# Substitutions in a minibinder for a winged helix-turn-helix protein

Target, a winged helix-turn-helix domain-containing protein from Bacillota: MTLKEFDLLRLLAQNPFRVFTREQLLEKVWGFDYPGDTRTIDVHICSLRRKLENKKGNHNYFIETIRGIGYKFGHKGK

Starting design, an 87-residue minibinder: SNMLSRSAIRLILSLLMDSMNDILDEIDEDSELVADIRRVKRAIRRLRRLIDEGASAEVLNSMFDSIFNAALSVMERFERQRRRRQQ

Modelled complex:
Amino acid sequence: MTLKEFDLLRLLAQNPFRVFTREQLLEKVWGFDYPGDTRTIDVHICSLRRKLENKKGNHNYFIETIRGIGYKFGHKGK
Amino acid sequence: SNMLSRSAIRLILSLLMDSMNDILDEIDEDSELVADIRRVKRAIRRLRRLIDEGASAEVLNSMFDSIFNAALSVMERFERQRRRRQQ
């Protein structure tokens, strides 16, 4: 996992069940001056999900997309 | 509850352990990071034991936060060293 992937995971996992917008994640992990767009968040979330799934077995823990809002770290079905 | 479950903590500790081992494999044995990596790995093993022993969610989540922050500090220092070598 890359440093940015771990930064993103830390932010989400240390605030479980809290929904962060893409803009909030971009600012908190990349900073105010980052010139890229919010698609950077989507790419990193995709990579992070795959790495969590590759840890064999528990599909109950995942990063959830809250459509139209952003992402949260949560428990499947809660 | 706004706390991570035992299963979530176990999953993330497994990712942190793999990252610590990957860094340890790439650095010189006399690197300043070796002692910090080994300390993080010991803390991960201790937290795994506390999960198995049924420690409270408050204790588990507090130790998890501390371990994650320590592991991230190691990763940041490692990345700075890599960037200097590539310049």

The site centres on a target helix bearing L3, F6, D7, L9, R10, A13 and Q14, with K55, Y61 and F73 nearby. The binder meets it mainly with helices 1 and 3. Structures and outcomes are computed, not measured: each substitution's effect is inferred from how a model rates the interface.

## S5L/M75F

Problem: How does S5L/M75F compare with the starting design?

Solution: Predicted affinity falls. In helix 3, F75 adds target L3 to methionine's contact with F6, while L5, in the opening loop, only grazes target Y61. The binder shifts, and its L4 and A8 leave target F73, which may outweigh the gains.

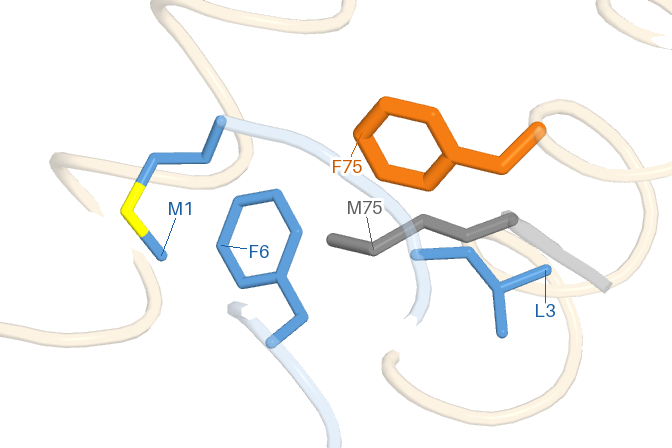
M75F beside target L3 and F6, with the old side chain gray, the new one orange and target residues blue. In every panel, a dashed line is a polar contact in that particular model; some don't hold up in repeat predictions, and the text doesn't count them.

## V40T/L72M

Problem: What does V40T/L72M do?

Solution: This candidate comes out ahead in the prediction and becomes the working design. Position 40, in helix 2, has no lasting target contact either way. In helix 3, L72 lies against target F6, D7 and R10, whereas M72 meets L3 and F6. Flexible methionine may suit these nonpolar partners, though neither substitution is tested alone.

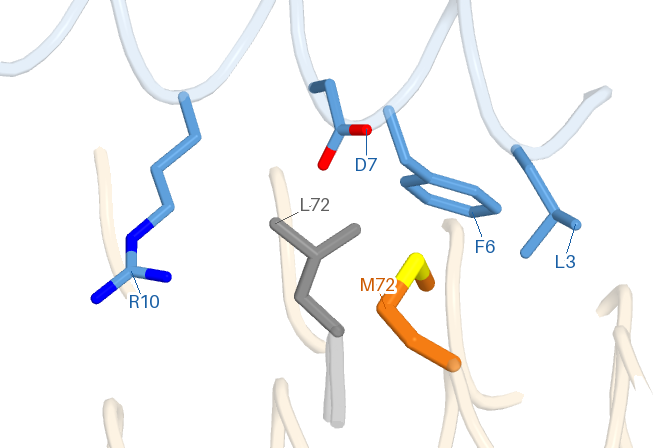
L72M with target L3, F6, D7 and R10.

## D18N/S19T

Problem: Does D18N/S19T in helix 1 matter?

Solution: Predicted affinity barely moves, so the working design stays. Neutral N18 gives up the salt bridge to target K55, and binder S14 and L15 also lose that lysine. T19 touches target F6 as serine does. The K55 contacts appear dispensable here.

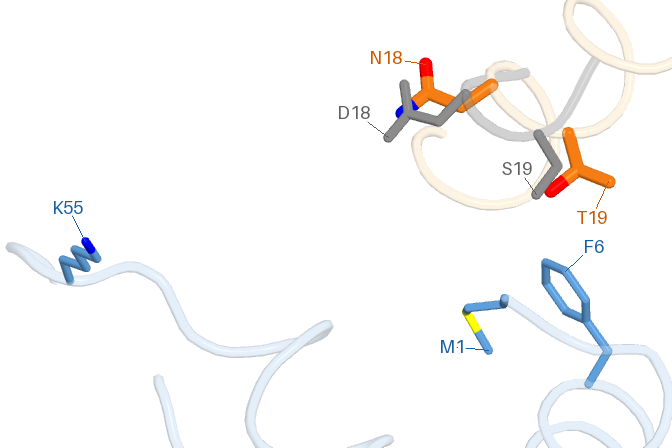
D18N/S19T with target M1, F6 and K55.

## L4Y/L11Y

Problem: How does L4Y/L11Y fare?

Solution: It falls behind in the prediction. Y4 extends from target A13 to R10 and Q14, and Y11, in helix 1, adds target H59 and Y61 to L52 and K55. The broader contacts do not explain the decline.

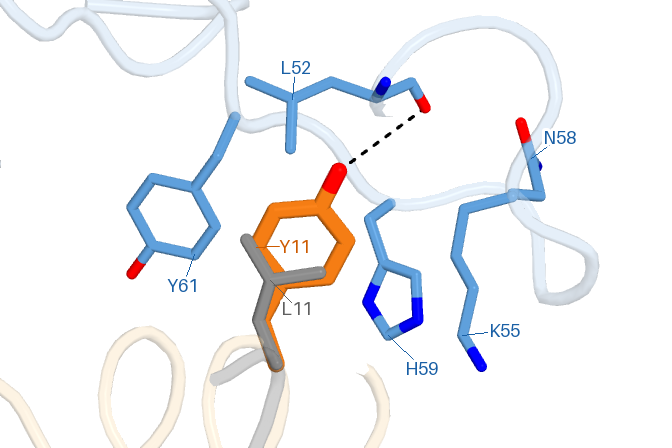
L11Y among target L52, K55, H59 and Y61.

## I12M/M75H

Problem: What follows from I12M/M75H?

Solution: The candidate is about as likely to bind, by the model, and is not kept. In helix 1, M12 reaches target R10 as well as L9, and H75 touches target L3 as well as F6. Binder L11, meanwhile, loses target L52.

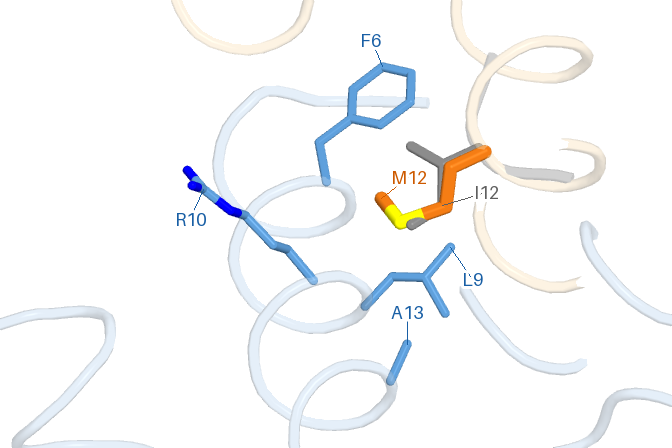
I12M with target F6, L9, R10 and A13.

## I12F

Problem: What happens with I12F alone?

Solution: Predicted affinity rises, and F12 joins the working design. Isoleucine rests only on target L9, while phenylalanine spans F6, L9, R10 and A13. Its broad ring plausibly covers this largely nonpolar patch better. Binder S7 and the A8 backbone also gain hydrogen bonds to target Y61.

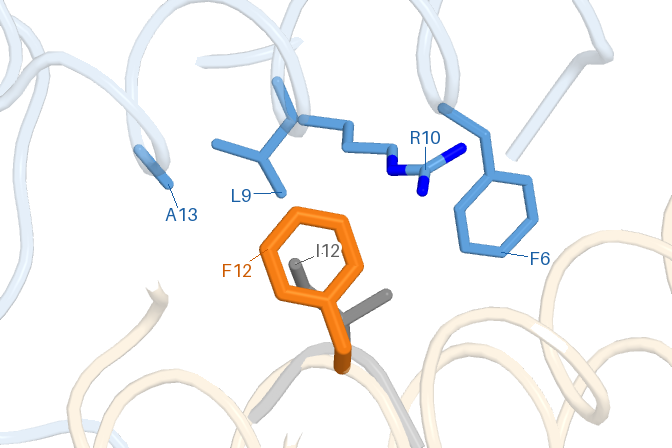
I12F with target F6, L9, R10 and A13.

## L4P/F68I

Problem: Where does L4P/F68I leave the design?

Solution: Far behind in the prediction. Proline loses leucine's hold on target A13 and only brushes Q14. In helix 3, I68 still meets target F6 and R10, but binder L15 and S19 lose F6. A stiffer loop or the missing ring could be responsible.

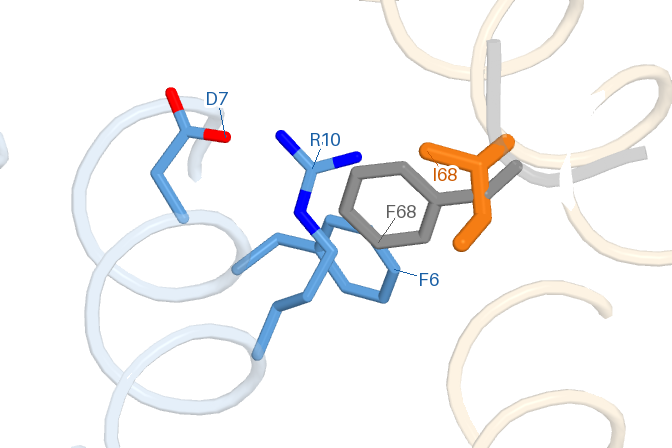
F68I with target F6, D7 and R10.

## M75L/E76I

Problem: Does M75L/E76I change the picture?

Solution: The prediction stays level, and neither substitution is kept. L75 retains target F6 but drops T2 and L3, while I76 settles against L3, which glutamate scarcely reaches. One nonpolar contact may replace another.

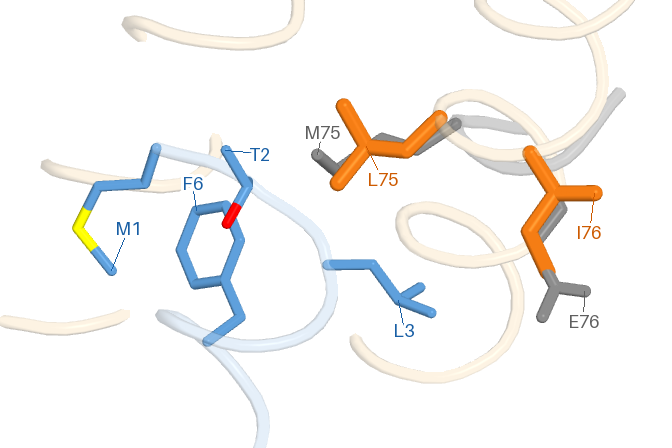
M75L/E76I with target T2, L3 and F6.

## F12Y/D65Q

Problem: What is the effect of F12Y/D65Q?

Solution: Predicted affinity falls sharply. Y12 hydrogen-bonds to the target backbone at F6 and R10 but loses A13. In helix 3, Q65 gives up aspartate's salt bridge to target R10. Burying a hydroxyl may cost more than its bonds return, though the two effects are not separated.

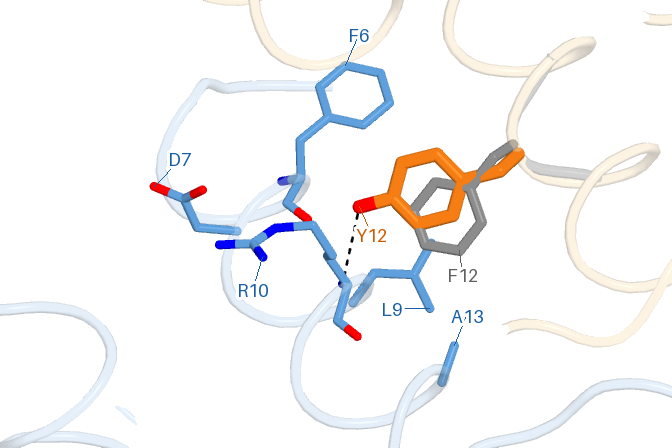
F12Y with target F6, L9, R10 and A13.

## L15V/D18E

Problem: How does the model judge L15V/D18E?

Solution: Binding becomes much less likely, by the model. V15 still touches target M1, F6 and K55, and E18 preserves the K55 salt bridge, so the contacts offer no explanation. Valine's shorter reach and weaker helix preference are possible causes.

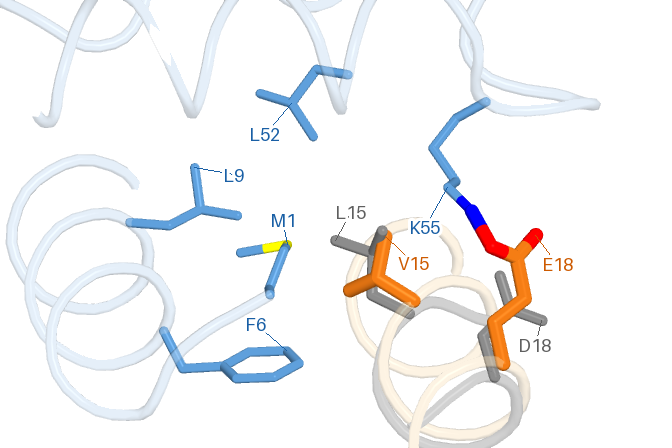
L15V/D18E with target M1, F6 and K55.

## F12L/F64E

Problem: What comes of F12L/F64E?

Solution: Predicted affinity is little changed, so the working design stands. L12 keeps target F6 and L9 but loses R10 and A13; E64, in helix 3, loses a faint touch on target R10. New hydrogen bonds from binder S19 and E79 to the target backbone may compensate.

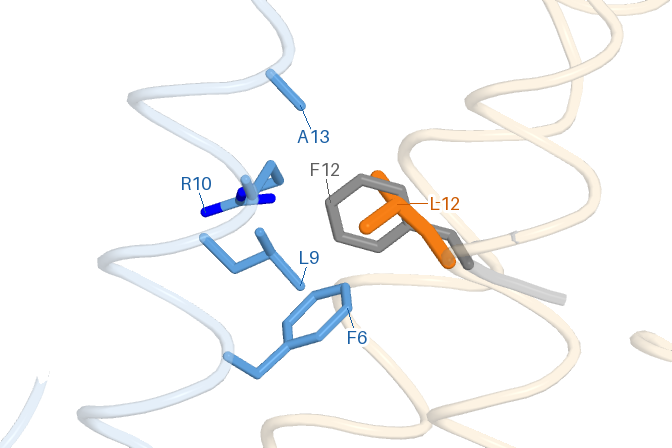
F12L with target F6, L9, R10 and A13.

## S1D/L15F

Problem: How does S1D/L15F compare?

Solution: It ties in the prediction and is set aside. D1 loses serine's glancing contacts with target Q14 and N15. F15 adds target K51 and L52 to M1, F6 and K55, suggesting room for a larger side chain without evident benefit.

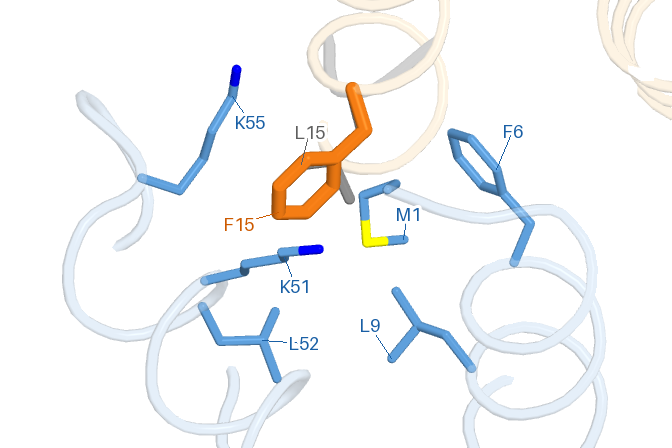
L15F with target M1, F6, K51, L52 and K55.

## L15M/L16A

Problem: What does L15M/L16A bring?

Solution: A steep fall in predicted affinity. M15 gains target K51 and L52 but leaves F6. Next door, A16 still touches target F6, with only a methyl group. That aromatic ring is probably less well covered.

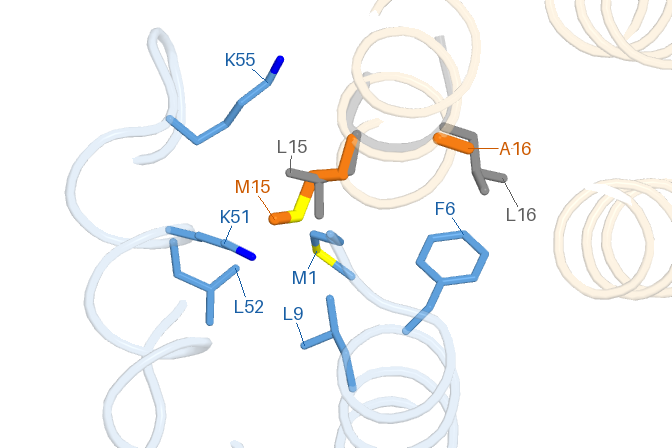
L15M/L16A with target M1, F6, K51, L52 and K55.

## L15M/M75I

Problem: And what about L15M/M75I?

Solution: Predicted affinity holds steady, and the working design remains. This time M15 keeps target M1, F6 and K55 and adds L9; I75 retains target L3 and F6 but loses T2. Since methionine is tolerated here, L16A is the likelier cause of the previous fall.

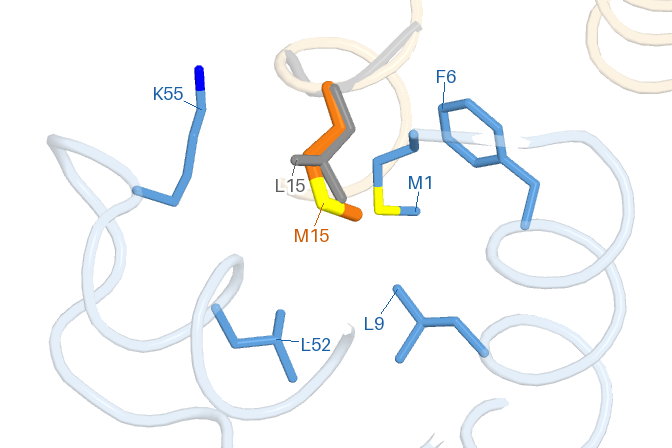
L15M with target M1, F6, L9 and K55.

## F64Q/D65W

Problem: What happens with F64Q/D65W?

Solution: The candidate comes out even in the prediction and is not adopted. Neither new residue keeps a target contact, so the salt bridge to target R10 disappears. That bridge seems optional, which points toward Y12 as the trouble in F12Y/D65Q.

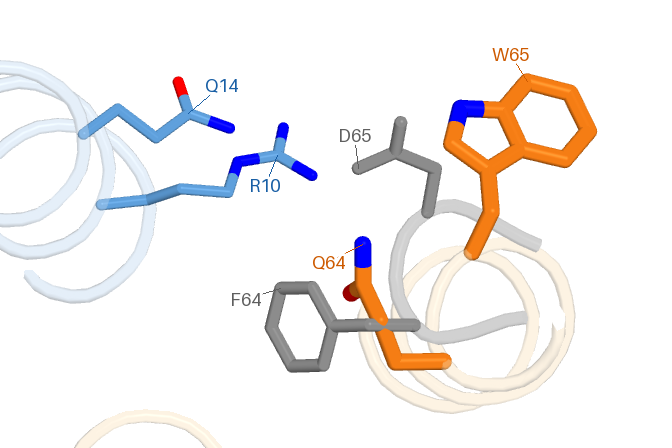
F64Q/D65W with target R10 and Q14.

## V59E

Problem: Does V59E make a difference?

Solution: Hardly any to predicted affinity, so valine stays. This helix 3 position has no stable target contact with either residue, which probably explains why the added charge matters so little.

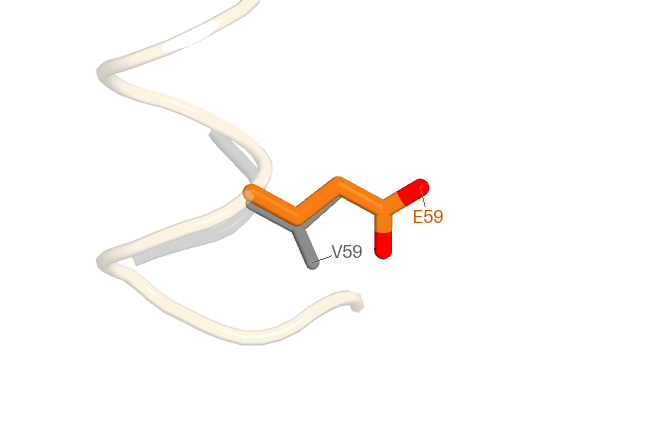
V59E, with no target residue close enough to draw.

## A8V/F68Y

Problem: How does A8V/F68Y fare?

Solution: It is more likely to bind, by the model, and both substitutions are kept. In helix 1, V8 trades a backbone hydrogen bond to target Y61 for packing against Y61 and F73. Y68 keeps phenylalanine's contacts with target F6 and R10, adding hydrogen bonds to D7 and the backbone of F6 and D7. Nonpolar filling and a well-partnered hydroxyl could both contribute.

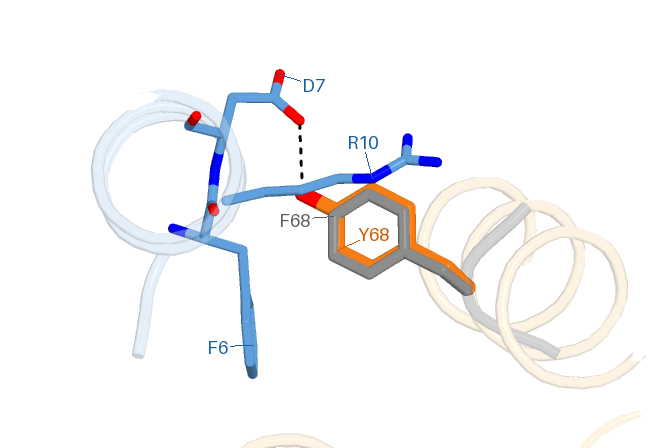
F68Y with target F6, D7 and R10.

## The final design

The best design carries A8V/I12F/V40T/F68Y/L72M. It comes out far ahead of the start in the prediction, with a confidently modelled interface.

Final sequence: SNMLSRSVIRLFLSLLMDSMNDILDEIDEDSELVADIRRTKRAIRRLRRLIDEGASAEVLNSMFDSIYNAAMSVMERFERQRRRRQQ

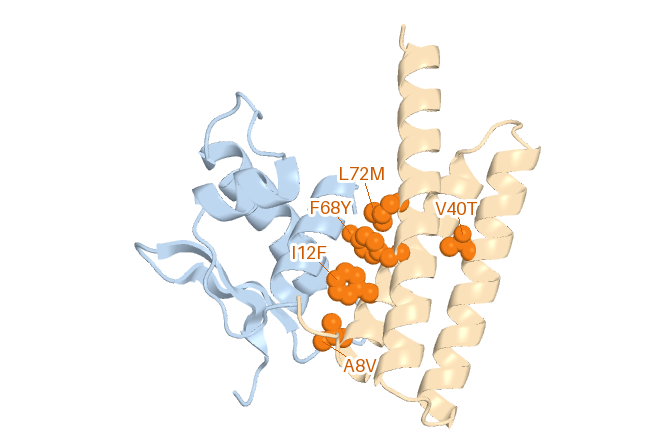
The final complex, with the target pale blue, the binder pale orange and side chains that differ from the start as orange spheres.

## What this target wants from a binder

The predictions favor nonpolar coverage of target F6 and its neighbours. Phenylalanine at binder position 12 is the only gain traced to a single substitution, although leucine holds level alongside F64E. Positions 15 and 16 appear to need substantial hydrophobic side chains: leucine, methionine or phenylalanine at 15, and leucine at 16.

Also favored, each with a companion substitution, are tyrosine at 68 bonding to target D7, methionine at 72 against target L3 and F6, and valine at 8 against target Y61 and F73. Position 75 accepts several side chains, and the salt bridges from 18 and 65 each seem dispensable.

The predictions advise against shrinking 15, 16 or 68, tyrosine at 12, and replacing L4 with proline or tyrosine, as well as the pair S5L/M75F. All these warnings come from paired substitutions, so individual blame is uncertain. Extra contacts alone do not reliably raise predicted affinity.